The target was a SAM domain-containing protein from Rotaria.

Target sequence: MQSLHYNNGSIKLTRERATMVSRWESHEVARWIAGLAGIQSDISEIFLKHCINGAALEILLREDLIHMGIIKLDQQLILMQSIDLLLTLV

Starting binder, a nanobody numbered sequentially along its chain: QVQLVESGGGLVQAGGSLRLSCAASGSISNIYAMGWYRQAPGKQRELVATIFTSGRLIYADSVKGRFTISRDNAKNTVYLQMNSLKPEDTAVYYCRHLERTGPDRSGYWGQGTQVTVSS

A model of the two together, with the target as the first chain:
């Protein structure tokens, strides 16, 4: 894993996708969901309806998807895997 | 295995305050987030607030500025201070702890404590 280092005499930046994602508003999360391969078209609207912002992605579990009405296993797995990949750079 | 015990709920007039407590016991070394959810009659359970072991905080927009989540690591207890309560805050409040073991994530729920805000 590589870290970026700036020349001002200190280490200032590691590229941190999870920090950027945690600032996403719910409409930004919904847009990201809509771009996922294999995701049903209504899933992004479900995320928007439940006001899932970027910070909430870290605390979503598969059981939460079921409670949101996302009951198909393939959709749940794509979502959990995609969220885990999105956040692993932290 | 984690066990969660909530306390502090009750009946309060609008504008009042309550402090909820959630004490955790058992194997807590893998817990990375602790928080509060609530469920009003006829509605879905919703996030209220979360505190991560890193210290980072999340609040629902509807409670920002009125509710404060905090923790006491020595007591393994998370608190929700609820100020300026409104009738729409009426709900059963549930404590939740999130655990990560390797690649797996799972959660624990408390039994819930009723908060009723009268006008």
């Amino acid at each position: 894993m590589q870290s970026l280092h700036y020349n001002n005499g200190s280490i200032k930046l590691t590229r941190e996708r999870a920090t950027m994602v945690s600032r996403w508003e719910s409409h930004e999360v919904a847009r990201w969901i809509a771009g996922l391969a294999g995701i049903q078209s209504d899933i992004s609207e479900i995320f928007l309806k439940h006001c899932i912002n970027g910070a909430a992605l870290e605390i979503l579990l598969r059981e939460d998807l079921i409670h949101m009405g996302i009951i198909k296993l393939d959709q749940q797995l794509i979502l959990m895997q995609s969220i885990d990949l999105l956040l692993t750079l932290v | 295995q984690v066990q969660l015990v909530e306390s502090g709920g009750g009946l309060v007039q609008a504008g009042g305050s309550l402090r909820l407590s959630c004490a955790a016991s058992g194997s807590i070394s893998n817990i990375y987030a602790m928080g509060w959810y609530r469920q009003a009659p006829g509605k879905q359970r919703e996030l209220v607030a979360t505190i991560f072991t890193s210290g980072r905080l999340i609040y629902a927009d509807s409670v920002k500025g009125r509710f404060t989540i905090s923790r006491d690591n020595a007591k393994n207890t998370v608190y929700l201070q609820m100020n300026s309560l409104k009738p729409e805050d009426t709900a059963v409040y549930y404590c939740r702890h999130l655990e990560r073991t390797g690649p797996d994530r799972s959660g624990y729920w408390g039994q819930g404590t009723q908060v009723t805000v009268s006008s």

All structures and outcomes here were computed, and none was confirmed by experiment.

The first step was Leu98Trp/Arg105Val, in the binder's CDR3. Leu98 had rested on target Ile59 and Leu61, while Arg105 had hydrogen-bonded to the target backbone at Glu58 and Leu60 and formed a salt bridge with Asp84. The variant was predicted to bind far less avidly than the reference, the best design so far, which here was the starting nanobody. No reliable pose emerged. Valine could not reproduce arginine's polar bonds, and tryptophan may have been too bulky.

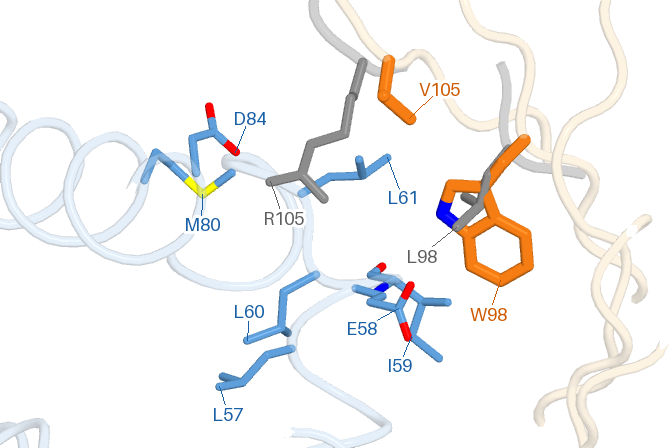
Leu98Trp/Arg105Val laid onto the reference pose near target Glu58, Ile59, Leu61 and Asp84, with old side chains gray, new ones orange and target residues blue. The close-ups each come from a single predicted structure, whose polar contacts are dashed; the text counts only contacts that most of the models share.

Leu98Met/Gly107Trp exchanged the same leucine and a CDR3 glycine that had grazed target Leu61. The modelled interaction suffered badly, and the variant was dropped. The complex could not be placed with confidence. Methionine is a mild substitution, so crowding by tryptophan was a plausible cause, though neither mutation was tested alone.

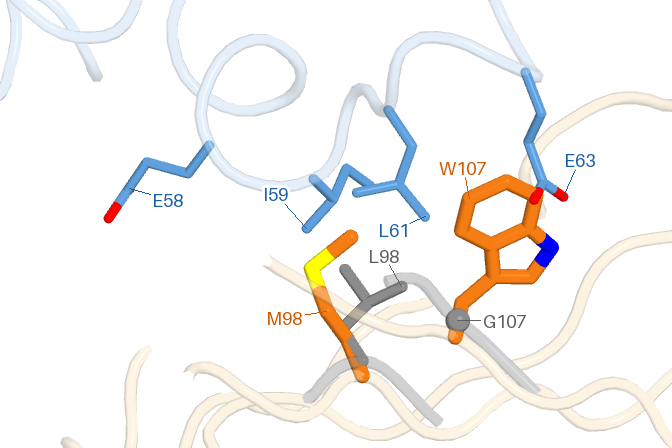
Leu98Met/Gly107Trp laid onto the reference pose near target Ile59, Leu61 and Glu63.

Ser54Asp/Ile58Ser altered CDR2, where Ser54 had made no lasting contact and Ile58 had packed against target Ala55. The pair was predicted to enhance affinity and became the reference. Asp54 stayed clear of the target, and Ser58 lightly touched target Asn53 and Ala55. Binder Leu47 gained packing on target Ala56, and binder Thr50 on target Ile59. The smaller serine may have let this face settle closer to the target helix.

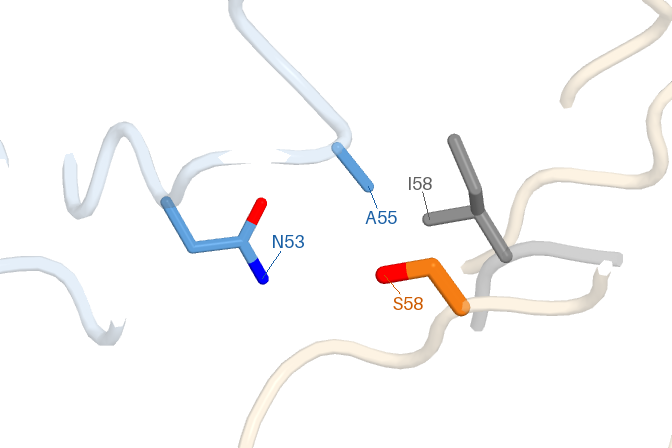
Ile58Ser beside target Asn53 and Ala55.

Tyr32Trp/Arg105Gln replaced a CDR1 tyrosine and the CDR3 arginine, both hydrogen-bonded to the backbone of target Glu58. This binder was expected to hold the target much less avidly than the reference. The pose shifted, with Trp32 lying on target Glu58 and Ile59, and Gln105 on target Leu61. Packing apparently could not make up for the lost hydrogen bonds and the bridge to target Asp84.

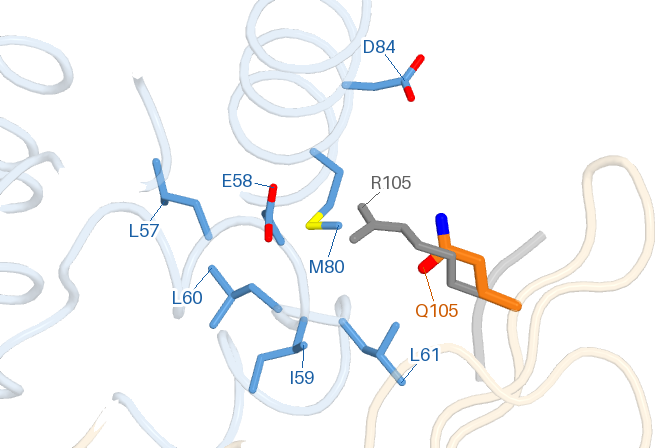
Arg105Gln near target Glu58, Leu60, Leu61 and Asp84.

Ala33Trp/Ser106Lys enlarged two small residues, Ala33 in CDR1 at the edge of target Ile59 and Ser106 in CDR3 at the edge of target Leu61. The computed interaction deteriorated sharply. No dependable pose was found. A light contact need not mean spare room, and tryptophan may have collided with the target or neighboring binder residues.

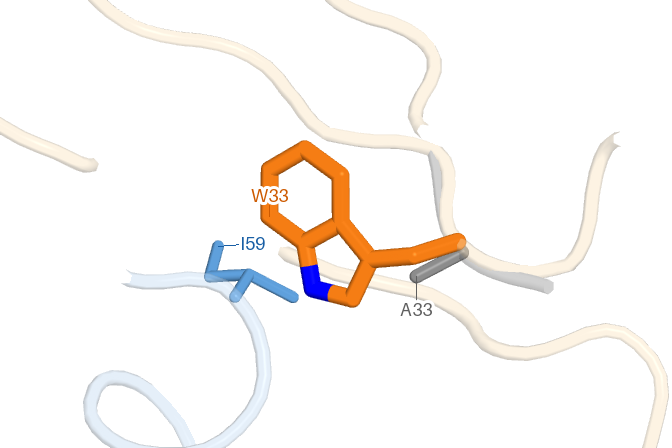
Ala33Trp laid onto the reference pose beside target Ile59.

Tyr32Asp/Phe52Tyr changed the tyrosine bonded to the target's Glu58 backbone and the CDR2 phenylalanine lying over target Glu58 and Ile59. The mutations were predicted to reduce affinity greatly. The binding mode was left unresolved. Aspartate would have brought a negative charge near target Glu58, and tyrosine a hydroxyl into a largely nonpolar contact.

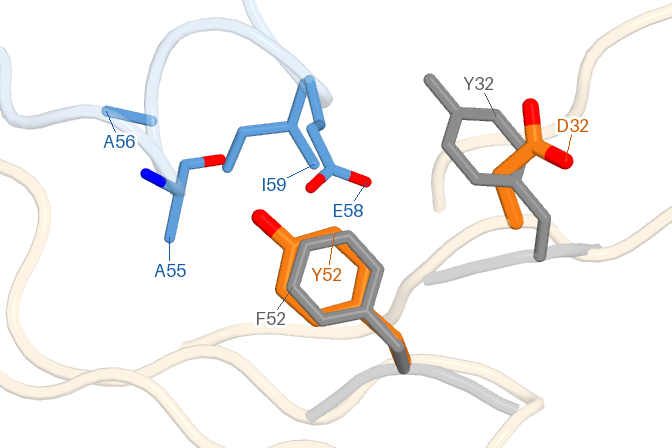
Tyr32Asp/Phe52Tyr laid onto the reference pose near target Ala55, Glu58 and Ile59.

The next step, Ala33Trp/Phe52Tyr, combined earlier mutations at two binder positions that had both touched target Ile59. Binding was expected to be far weaker than for the reference. Again there was no trustworthy pose. Both side chains grew beside the same isoleucine, suggesting crowding.

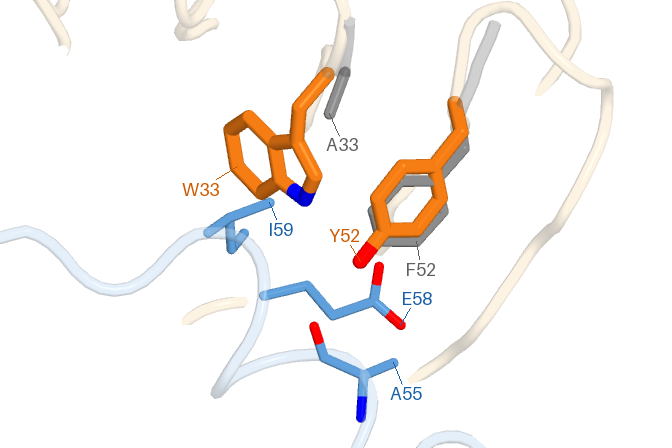
Ala33Trp/Phe52Tyr laid onto the reference pose near target Ala55, Glu58 and Ile59.

Phe52Lys/Ser106Val replaced the ring covering target Glu58 and Ile59, along with the serine brushing target Leu61. The predicted interaction suffered heavily. Lys52 packed on target Glu58 and formed a salt bridge with it but left Ile59, while Val106 still only skimmed Leu61. Binder Arg105 also lost its bond to the target's Leu60 backbone. The new charge pair seemed a poor exchange for aromatic packing.

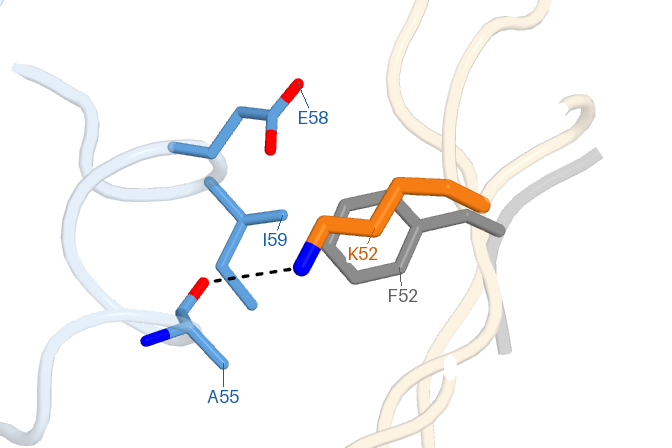
Phe52Lys near target Ala55, Glu58 and Ile59.

Phe52Arg/Leu98Trp changed two hydrophobic binder residues that had shared target Ile59. Compared with the reference, it was predicted to cut affinity severely. The pose was too uncertain to read contacts from, but a charge on one side of that isoleucine and extra bulk on the other probably spoiled the fit.

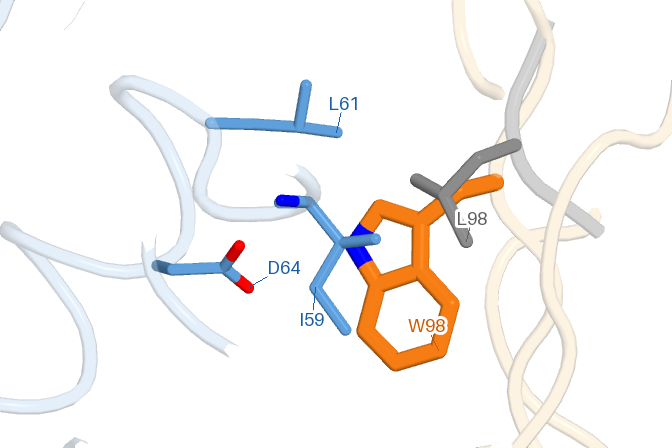
Leu98Trp near target Ile59, Leu61 and Asp64.

Leu98Met/Arg105Asn revisited the leucine on target Ile59 and Leu61 and the arginine linking the target backbone to Asp84. The variant was expected to bind much less avidly than the reference. Met98 kept only Ile59, and Asn105 just reached Leu61. Binder Tyr32 traded its backbone bond for another hydrogen bond to target Glu58 and packed on Ile59, while binder Arg100 took up the Glu58 backbone. These gains apparently did not replace the long, charged arginine at 105.

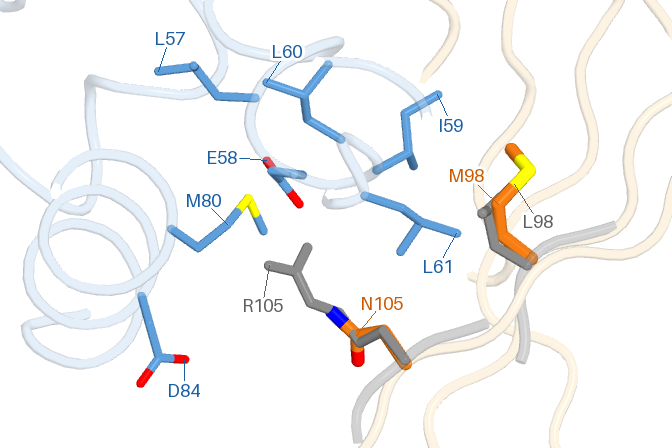
Leu98Met/Arg105Asn near target Glu58, Ile59, Leu61 and Asp84.

Ile28Thr/Asp104Phe changed a CDR1 residue and a CDR3 residue, neither in steady contact with the target. The modelled interaction benefited, and this variant became the reference, carrying Ser54Asp/Ile58Ser with it. Neither new side chain engaged the target, but binder Arg105 now also packed on target Leu61. The contacts did not fully explain the gain. Removing an aspartate near an acidic surface, or subtly reshaping CDR3, may have helped.

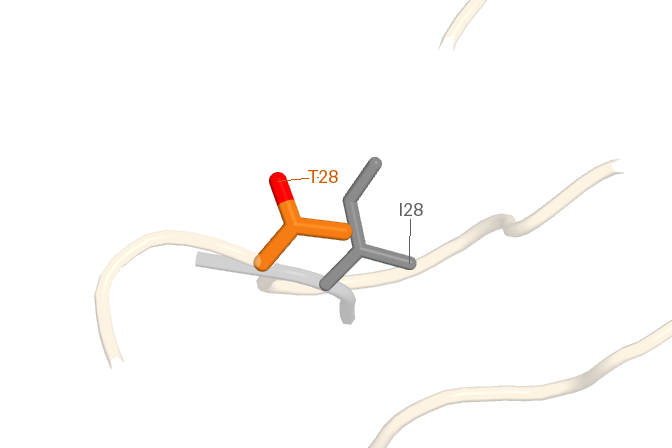
Ile28Thr, with no target residue close enough to be drawn.

Arg56Asn/Leu98His replaced the CDR2 arginine salt-bridged to target Glu58 and the leucine on target Ile59 and Leu61. The pair was predicted to lower affinity drastically. No convincing complex was obtained. Asparagine gave up the charge and histidine put a polar ring against hydrophobic residues, either of which could have been costly.

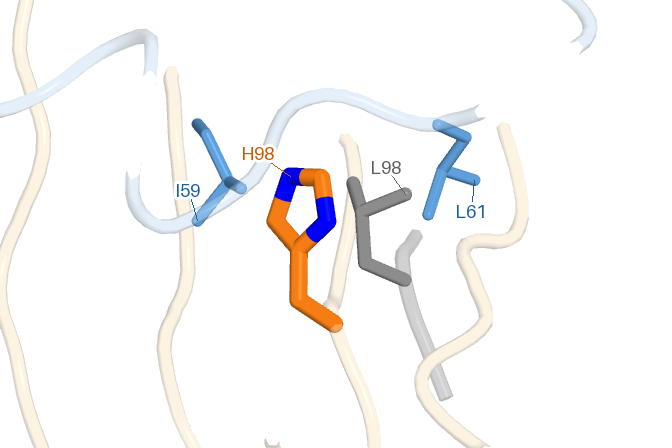
Leu98His beside target Ile59 and Leu61.

Phe52Leu/Arg56Asn shortened the same arginine and the phenylalanine, which by then spanned target Ala55, Glu58 and Ile59. This binder was expected to grip far less tightly than the reference. Leu52 retained only Glu58, Asn56 grazed target Ser22 and Glu58, and binder Arg105 came off target Leu61. The salt bridge was gone, and leucine seemed too small to cover the patch.

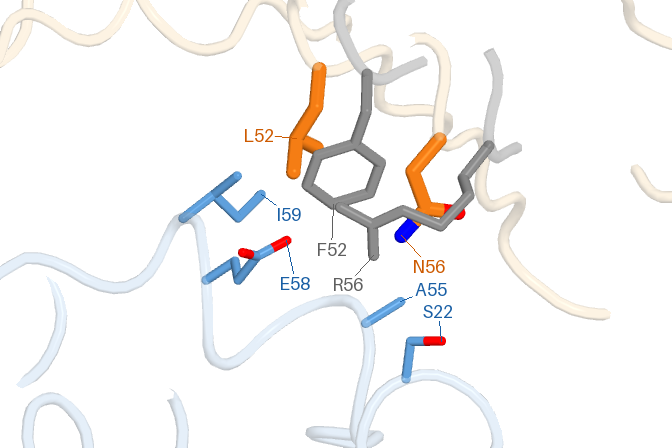
Phe52Leu/Arg56Asn near target Ser22, Ala55, Glu58 and Ile59.

Tyr32Phe/Arg56Lys made conservative changes to two partners of target Glu58, one bonded to its backbone and the other to its carboxylate. The computed interaction suffered greatly. Lys56 kept the salt bridge and packed on target Ser22, whereas Phe32 lay on target Ile59 without a hydrogen bond. Binder Arg105 lost its Leu61 packing. The missing hydroxyl was a likely cause, although lysine may also have been an imperfect substitute for arginine.

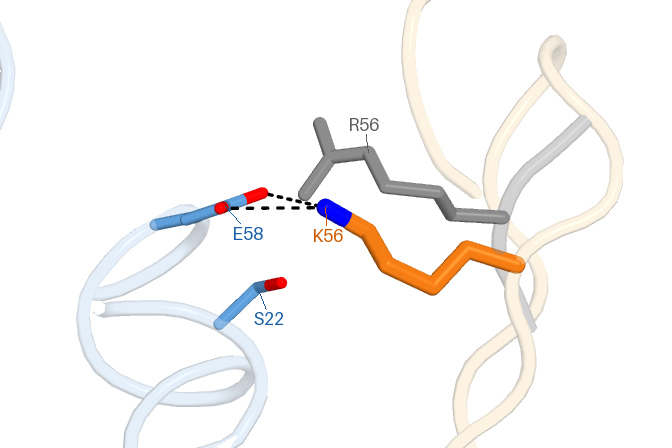
Arg56Lys near target Ser22 and Glu58.

Phe52Tyr/Tyr59Arg changed the ring over target Ala55, Glu58 and Ile59, and a CDR2 tyrosine that had lightly touched target Asn53. It was predicted to reduce affinity steeply relative to the reference. Tyr52 still packed on Glu58 and Ile59 and hydrogen-bonded to the Ala55 backbone, but binder Arg59 made no stable contact and binder Arg105 left target Leu61. These modest changes did not readily account for so large a drop.

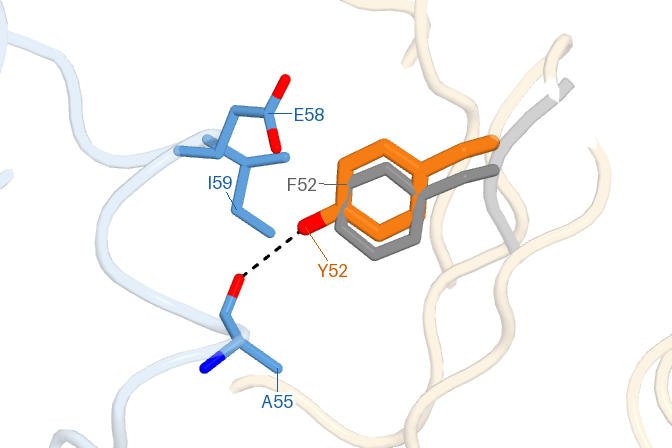
Phe52Tyr near target Ala55, Glu58 and Ile59.

Ser106Ile/Gly107Leu added hydrophobic bulk at two CDR3 positions that had skirted target Leu61. The variant was expected to bind far more weakly than the reference. Leu107 packed on Leu61 and Ile106 lost touch with the target, while binder Arg96 lost both its Leu61 packing and its salt bridge to target Glu63. Binder Tyr32 swapped its backbone bond for a different bond to target Glu58, and binder Gln44 gained packing on target His50. The added bulk probably displaced Arg96.

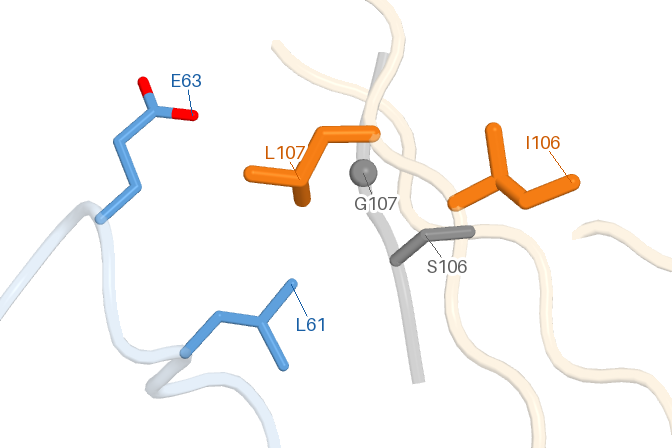
Ser106Ile/Gly107Leu near target Leu61 and Glu63.

Leu57Ile/Ser58Ile altered a CDR2 leucine with no persistent contact and reverted the serine, which in the reference hydrogen-bonded to target Asn53. The predicted interaction suffered, though less severely, and the reference was kept. Binder Ile57 remained out of contact and Ile58 returned to target Ala55. Packing was lost from binder Leu47 to target Ala56, from Phe52 to Ala55, and from Arg105 to Leu61. This supported the inference that a small residue at 58 allowed a closer fit.

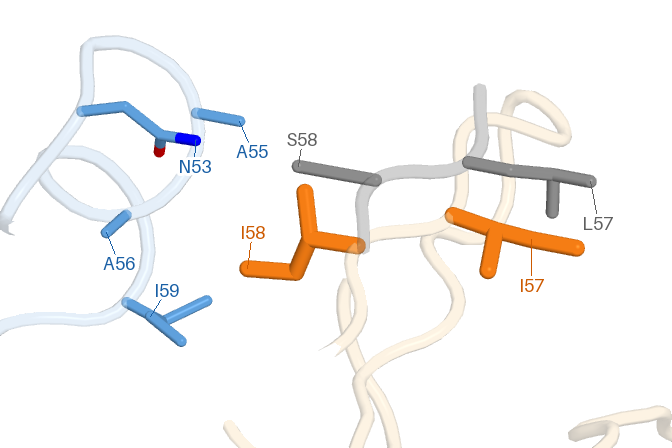
Leu57Ile/Ser58Ile near target Asn53, Ala55, Ala56 and Ile59.

Arg96Lys/Arg105Ala replaced two CDR3 arginines that had packed on target Leu61. Arg96 had also bridged to target Glu63 and Asp64, and Arg105 had bonded to Asp84 and the target backbone. The mutations were predicted to weaken affinity profoundly. No credible pose remained. Alanine could supply none of those polar bonds, and lysine may have spanned the acidic pair less well.

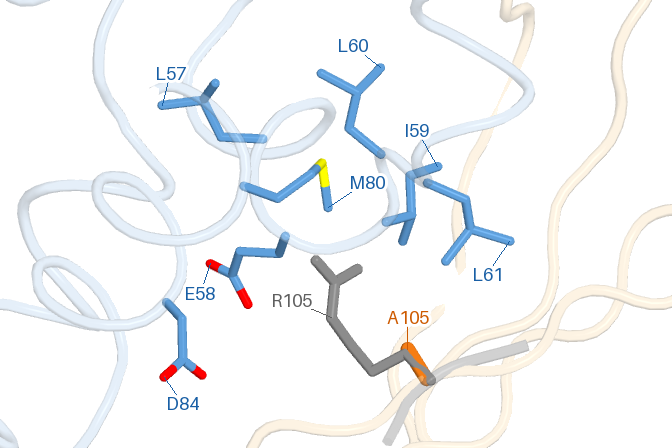
Arg105Ala near target Glu58, Leu60, Leu61 and Asp84.

The best design overall was Ile28Thr/Ser54Asp/Ile58Ser/Asp104Phe. It was predicted to bind far better than the starting nanobody, with moderate confidence in its interface.

Final sequence: QVQLVESGGGLVQAGGSLRLSCAASGSTSNIYAMGWYRQAPGKQRELVATIFTDGRLSYADSVKGRFTISRDNAKNTVYLQMNSLKPEDTAVYYCRHLERTGPFRSGYWGQGTQVTVSS

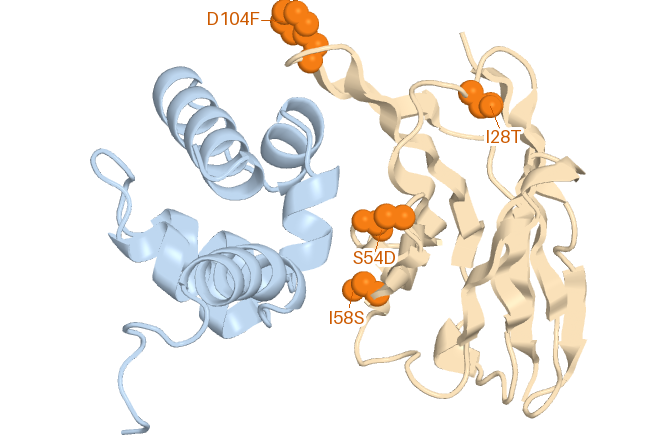
The final complex, with the target pale blue, the binder pale orange and the side chains that differ from the start as orange spheres.

The predictions favored a binder that covered the target's hydrophobic Ala55, Ala56, Ile59 and Leu61 while pairing with the surrounding acids. Binder Phe52 and Leu98, assisted by Leu47 and Thr50, supplied the packing. Arginines at 56, 96 and 105 met target Glu58, Glu63/Asp64 and Asp84 respectively. Binder Tyr32 and Arg105 hydrogen-bonded to the target backbone, and framework Gln44 and Trp109 to target His50 and Glu63. Binder position 58 did best with a small polar serine facing target Asn53.

The predictions disfavored replacing Tyr32, Phe52, Leu98 or those arginines, even conservatively, and adding bulk at binder positions 33, 106 and 107. Because mutations came in pairs, these preferences were inferred and not isolated. The computed gains came from the rim and from residues outside the interface, with the central contacts left intact.